Designing a minibinder against a DUF5672 domain-containing protein

The target is a DUF5672 domain-containing protein from Cytophagales.

Target sequence: MRELAAIVIPCFGADRHMTELALIRHAWRELPGFSLVFAGPDGMDENGLKAAFPGCTVYKFDASFFEDRKSYTSLTLKEDFYDIFGWSEFILLFEPSTFIVKNQLHYWCKQGYDYIAGNDGCLSLRNVDRFRSHTKKNRREIHRFLSGNGTITSDHPFWEKKSKGIWPSLRSPTRIVSTYFSRPLAYHLAAPGHQELPFALTGIDIHSEAHSQWLKAREQHKDI

Starting binder sequence: MTEEEEEEFIRRVRNNPEFQKKLKKLIIIVALPQSEEVRAYAKKQARRKGLNLSDSELIEYIQNLDSEDFLEFLRFILRKMRERSR

The predicted pose of the binder on its target:
């Protein structure tokens, strides 16, 4: 029987910032019963991730896919990427600058959508079979998208186009409903009309070196 | 964020204990490890209450703040964000 969803963390580089690890741990604890998957370059520290997240899965890809945002976008537009996740109905592509607010992954998987993403593209829920099919059927269109002269930071513009129109080939919620799936933290703070908390807050600023005393304090509070 | 937006946000947080709990966790995960200013403010707030806290004690302190003390702390964070926006 297929799992309902897997939480998939793209890994840009050899090491993870301690705040990213804390956000990932928070997300996995807030969303119990979902597999955690790290997707990253061949040189990634698999043993460290498995020690920090016992029972996680690590998938390694050619390091060239993680050199910049465009290269990663080319990976998420490939059929082969979704083939690896054929054991799951959905994947939650989770950039580790995201804070999960509510235990709603099961809820969003059951709403009948193929693609749910916030405005900034940092968090998306994707039906694996639908994305596999579309990446296979639209290779020429994907090539044109990736070959364009504009700056590419995510595959969201490509998929947003597929979810629009009278007869969209991907089912997505309205823009308003999508703000309850994902909302940038800065937008949430500035947008007084949003009274209900979203499923997730994105765009969290990750900087500064880890403070050694914080590593010790965090270990004393394992529920963090 | 304008001063009006800050006060509206504080009102929303005051009226939503669940959101206060989530914001505490966000501050603990993100702000405390990354900002000496935030750590220093927490220690200063604690000293006004007679507590002399080390860095290792700040997580429990934030977790156990009552609503009004937490909102005061949150106002500090929002004020710093506004100052960086000028």
């Amino acid at each position: 029987m297929r799992e309902l969803a897997a939480i998939v963390i793209p890994c840009f580089g050899a090491d993870r910032h301690m705040t990213e690890l804390a956000l990932i741990r928070h997300a996995w604890r807030e969303l119990p019963g979902f597999s955690l998957v790290f997707a990253g370059p061949d040189g990634m520290d698999e043993n460290g991730l498995k020690a920090a997240f016992p029972g996680c899965t690590v998938y390694k890809f050619d390091a060239s896919f993680f050199e910049d945002r465009k290269s990663y976008t080319s990976l998420t537009l490939k059929e082969d990427f979704y083939d690896i996740f054929g054991w799951s109905e959905f994947i939650l592509l989770f950039e580790p600058s995201t804070f999960i607010v509510k235990n709603q992954l099961h809820y969003w998987c059951k709403q009948g959508y193929d693609y749910i993403a916030g405005n900034d593209g940092c968090l998306s829920l994707r039906n694996v079979d639908r994305f596999r099919s579309h990446t296979k059927k639209n290779r020429r269109e994907i090539h044109r998208f990736l070959s364009g002269n504009g700056t590419i930071t995510s595959d969201h513009p490509f998929w947003e186009k597929k979810s629009k129109g009278i007869w969209p080939s991907l089912r997505s919620p309205t823009r308003i409903v999508s703000t309850y799936f994902s909302r940038p933290l800065a937008y949430h703070l500035a947008a007084p009309g949003h009274q209900e908390l979203p499923f997730a807050l994105t765009g969290i600023d990750i900087h500064s070196e880890a403070h050694s005393q914080w590593l010790k304090a965090r270990e004393q509070h394992k529920d963090i | 964020m304008t001063e009006e937006e800050e006060e509206e946000f504080i009102r929303r947080v005051r009226n939503n204990p669940e959101f206060q709990k989530k914001l505490k966790k966000l501050i603990i995960i993100v702000a405390l490890p990354q900002s000496e200013e935030v750590r220093a403010y927490a220690k200063k707030q604690a000293r006004r209450k007679g507590l002399n806290l080390s860095d290792s004690e700040l997580i429990e302190y934030i977790q156990n703040l009552d609503s009004e003390d937490f909102l005061e702390f949150l106002r500090f964070i929002l004020r710093k964000m506004r100052e960086r926006s000028r």

Every structure and binding effect described here is a computational prediction, not a measurement.

What happens when the binder takes the replacement L to F at position 26? Predicted binding is reduced. Both side chains lie against target F99 and L185, so the ring finds no new partner, while contacts rearrange around binder helix 1 and binder K22 stops packing on target V101. The site probably fits leucine better than a larger, rigid ring. The starting design remains the parent sequence.

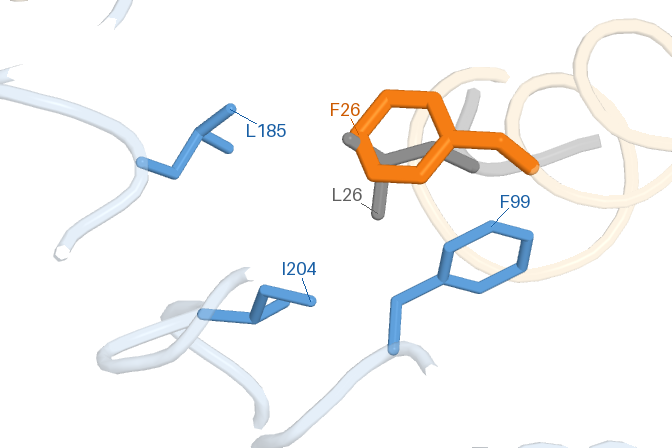
L to F at binder position 26 beside target F99, L185 and I204, with the old side chain gray, the new one orange and target residues blue. Dashes in these pictures mark polar contacts in a single prediction; the discussion ignores those that don't recur across predictions.

How does S to N at position 56, in binder helix 4, fare? It is predicted to be tolerated, with no real gain. Serine only grazes target A217, Q220 and H221, whereas the longer asparagine rests on A217. This contact seems to count for little, and serine stays.

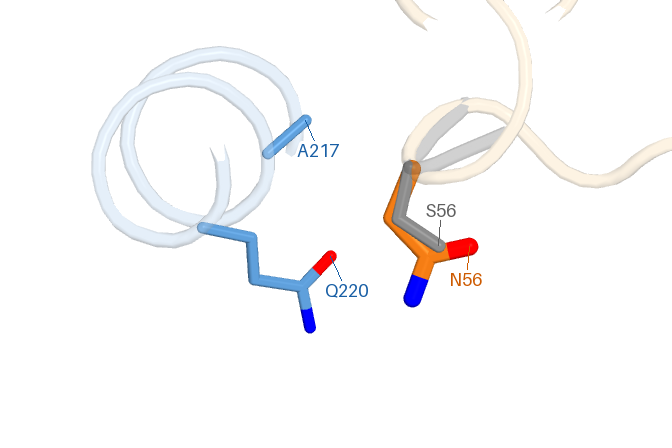
S to N at binder position 56, with target A217 and Q220.

What does F to W at position 19 do? This replacement in helix 2 is predicted to stabilize the complex. Phenylalanine packs against target L197; tryptophan keeps that contact and also reaches target H188, which plausibly explains the gain. The variant becomes the parent sequence.

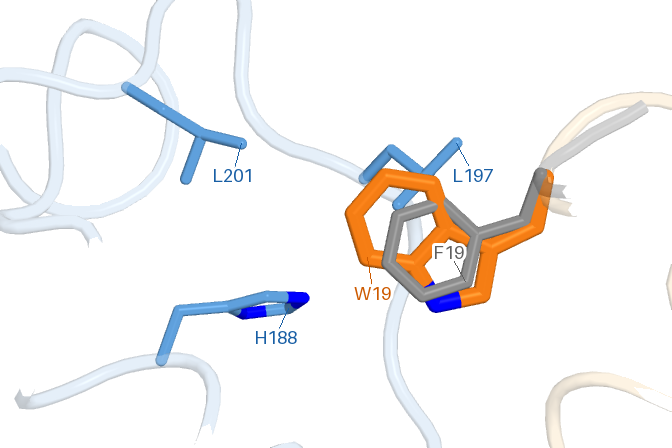
F to W at binder position 19, with target H188, L197 and L201.

What follows from I to H at position 29? The change is predicted to be severely damaging. Isoleucine, on helix 2, nestles against target A22, L23 and H26, but with histidine the binder has no reliably modelled placement. A flat, polar ring is probably a poor substitute for a branched hydrocarbon on this largely nonpolar patch. Isoleucine is retained.

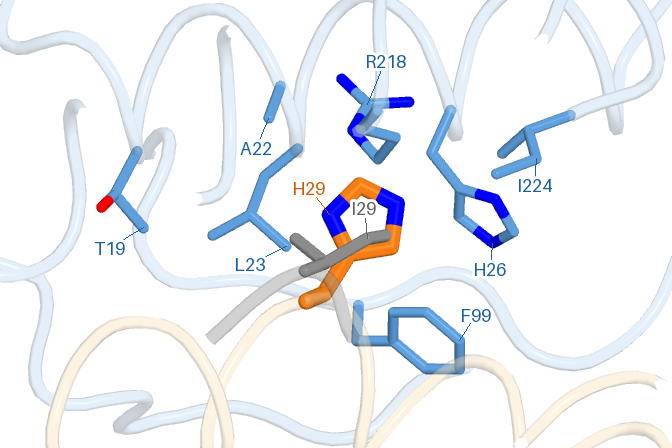
I to H at binder position 29, with target residues including A22, L23 and H26.

And E to D at position 5, in helix 1? Predicted binding is essentially unchanged. Glutamate brushes target A190, while the shorter aspartate keeps the charge and sits against target P192. Binder R12 also gains a hydrogen bond to the P192 backbone, but these adjustments bring no net benefit, so the parent sequence stands.

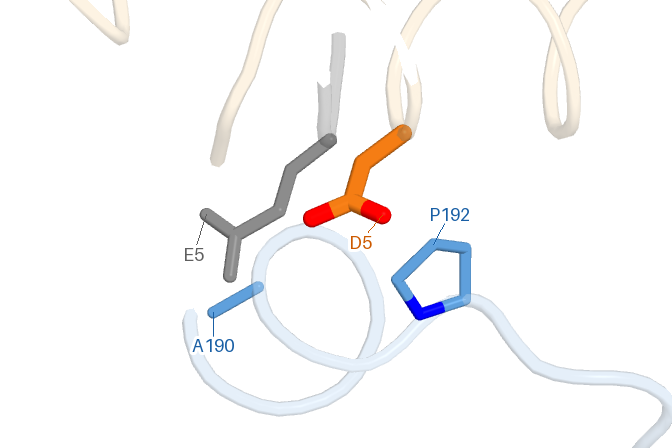
E to D at binder position 5, with target A190 and P192.

What is the effect of R to K at position 39, in helix 3? The variant underperforms in silico and is dropped. Arginine makes only glancing contact with target H211 and W214, and lysine has no lasting partner. The binder also shifts: its K25 loses hydrogen bonds to target H26 and D223, and its I28 leaves target I224, although K25 and I29 gain contact with target F99. The cost may come from this repositioning, since the charge is preserved.

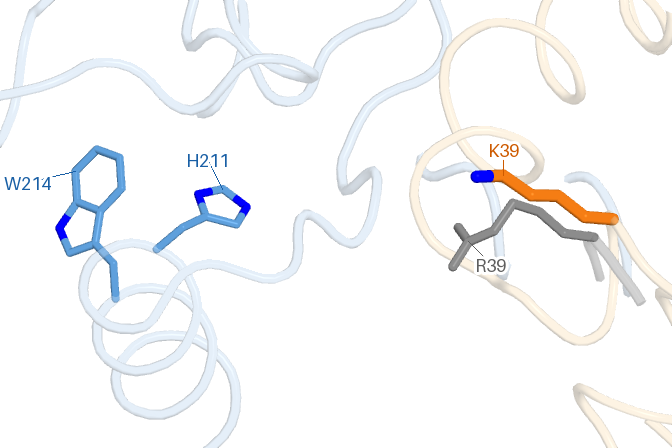
R to K at binder position 39, with target H211 and W214.

How does the complex respond to K to A at position 22? The replacement is predicted to destabilize it. This helix 2 lysine forms a salt bridge with target E30, packs on target V101 and hydrogen-bonds to its backbone. Alanine can do little more than skim target F99, V101 and L197. The binder moves, and its K25 loses hold of target H26 and D223. Leaving E30 without its charged partner is a likely cost, and the parent sequence keeps lysine.

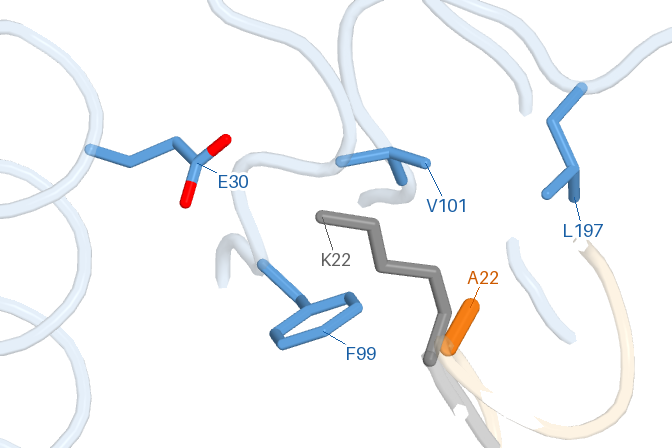
K to A at binder position 22, with target E30, F99, V101 and L197.

What about R to Y at position 12 together with Q to D at position 34? Predicted binding is sharply reduced, and no dependable arrangement of the complex emerges. In the parent sequence, R12 of helix 1 lies against target P192 and H194 and hydrogen-bonds to the latter. Q34 of helix 2 packs on target T19, I206 and H207, with hydrogen bonds to T19 and the backbone of D205 and H207. Aspartate is shorter and lacks glutamine's hydrogen-bond donor, while tyrosine lacks arginine's charge and flexibility. Either could be responsible, and neither is kept.

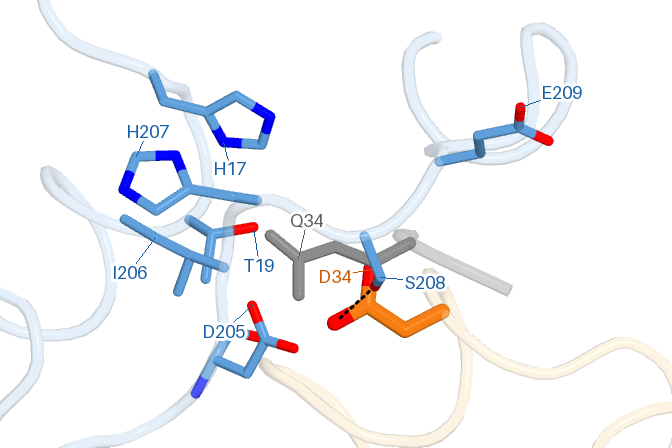
Q to D at binder position 34, with target residues including T19, D205, I206 and H207.

Where does L to F at position 23 lead? It is predicted to be advantageous. The binder's leucine, on helix 2, has no consistent contact with the target, whereas phenylalanine reaches target L197 and L201. Covering these nonpolar side chains apparently outweighs a lost hydrogen bond between binder K25 and the backbone of target D223. This variant is the new parent sequence.

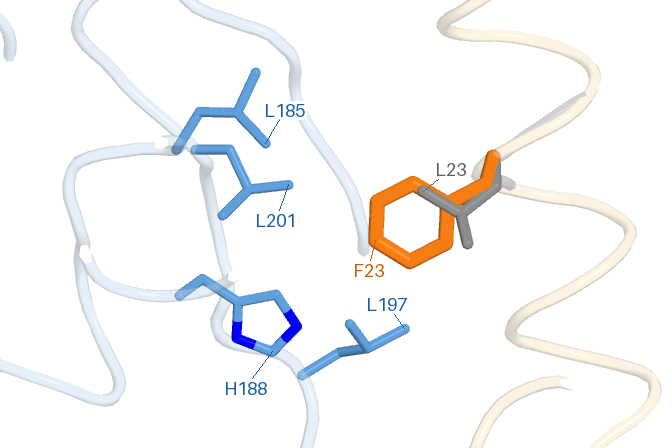
L to F at binder position 23, with target L185, H188, L197 and L201.

What happens when K to A at position 22 is combined with M to K at position 81? The pair outperforms the parent sequence in silico, and both replacements are carried forward. Alanine again gives up the bonds to target E30 and V101, but now binder K25 takes over the salt bridge with E30. In helix 5, K81 packs on target L189 as methionine did, presumably through its hydrocarbon stem. Binder E18 comes close to the like-charged target E196 without cancelling the gain. The handover of E30 may explain why alanine is acceptable here. However, the parent sequence has also acquired F23 since alanine was tried alone, and K81 is never tested separately, so neither replacement can take the credit.

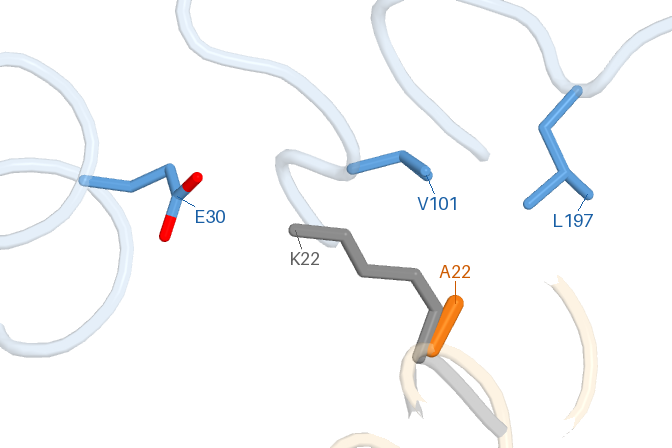
K to A at binder position 22, with target E30, V101 and L197.

How does L to E at position 51 turn out? Predicted binding holds steady. Neither residue in this binder loop engages the target. Binder E18 no longer sits close to target E196, but that brings no evident benefit, and leucine stays.

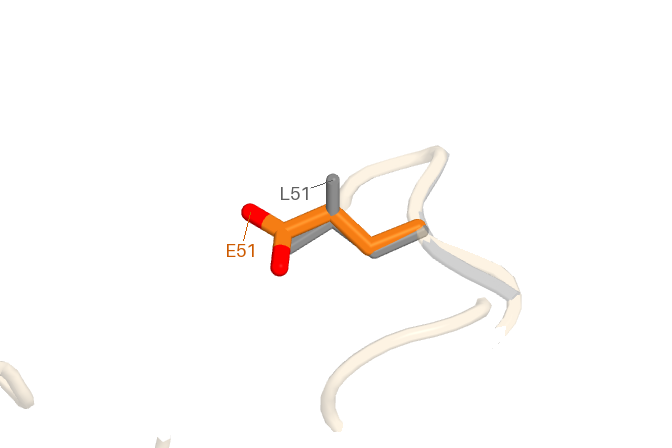
L to E at binder position 51, with the old binder overlaid on the new pose and no target residue near enough to draw.

What comes of Q to A at position 63? The replacement is predicted to be neutral, probably because neither side chain on this part of helix 4 makes a stable target contact. It is not adopted.

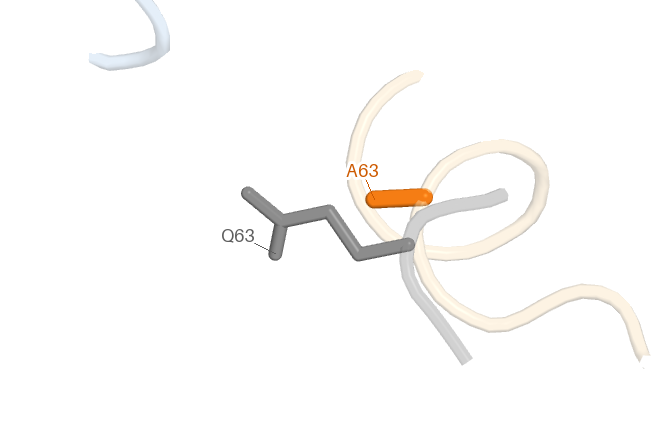
Q to A at binder position 63, with no target residue near enough to draw.

And E to A at position 8 along with R to K at position 11? Together these helix 1 replacements are predicted to be tolerated. Alanine loses the contact E8 makes with target P192, and binder E5 leaves target A190, while position 11 stays clear of the target with either residue. Those contacts appear dispensable, but with nothing gained the parent sequence stands.

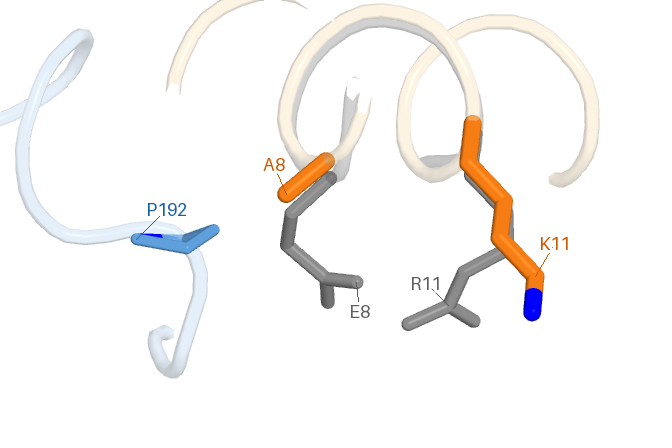
E to A at binder position 8 and R to K at position 11, with target P192.

What does W to H at position 19 do? The variant performs about as well as the parent sequence in silico. Histidine still packs on target L197 and hydrogen-bonds to target H188, where tryptophan packs. Meanwhile binder F23 moves from target L197 and L201 to L185 and L189. Engaging H188 may therefore matter more than ring size. Tryptophan is retained.

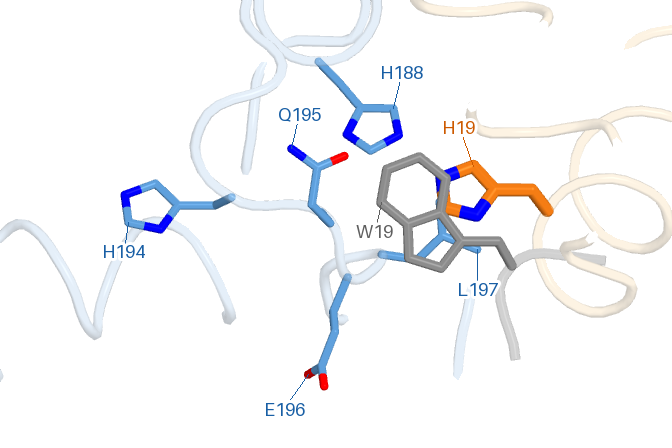
W to H at binder position 19, with target residues including H188 and L197.

What is the result of K to S at position 24? Predicted binding stays about level. Although this position lies in helix 2 among interface residues, neither side chain settles on the target, which likely explains the indifference. Lysine stays.

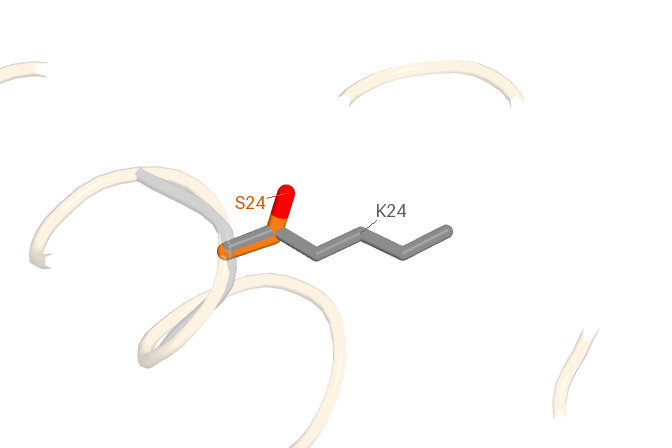
K to S at binder position 24, with the old binder overlaid on the new pose and no target residue near enough to draw.

The best design overall carries F to W at position 19, K to A at position 22, L to F at position 23 and M to K at position 81. It far outperforms the starting design in silico, and its interface is modelled with confidence.

Final binder sequence: MTEEEEEEFIRRVRNNPEWQKAFKKLIIIVALPQSEEVRAYAKKQARRKGLNLSDSELIEYIQNLDSEDFLEFLRFILRKKRERSR

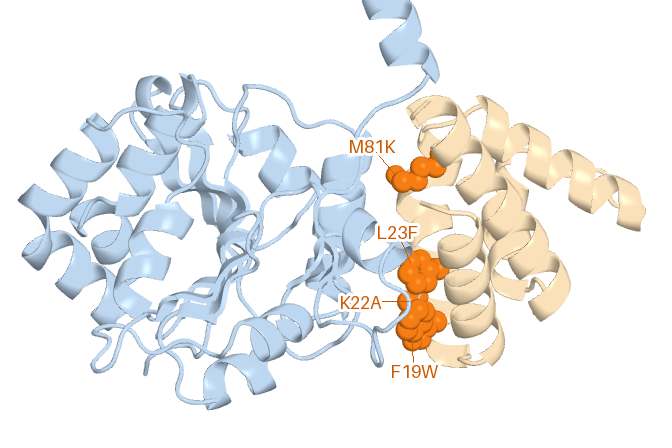
The whole final complex, with the target pale blue, the binder pale orange and side chains that differ from the start as orange spheres.

For this target, the predictions favor an interface carried by binder helix 2. They favor tryptophan or histidine at position 19, engaging target H188 and L197, and phenylalanine at 23, covering the nearby target leucines. Aliphatic residues suit the next stretch: leucine at 26 against target F99 and L185, and isoleucine at 29 against target A22, L23, H26 and F99. Binder V30, never varied, continues this surface onto target T19, L23 and I204.

Around that core, the predictions favor a lysine paired with target E30, from binder position 22 or 25. They also support keeping binder Q34 and R12, which hydrogen-bond to target loops, and R39. Binder positions 5, 8, 11, 24, 51, 56 and 63 tolerate the replacements tried. The changes to avoid, on these predictions, are phenylalanine at 26, histidine at 29, lysine at 39, tyrosine at 12 combined with aspartate at 34, and removing K22 when nothing else pairs with target E30.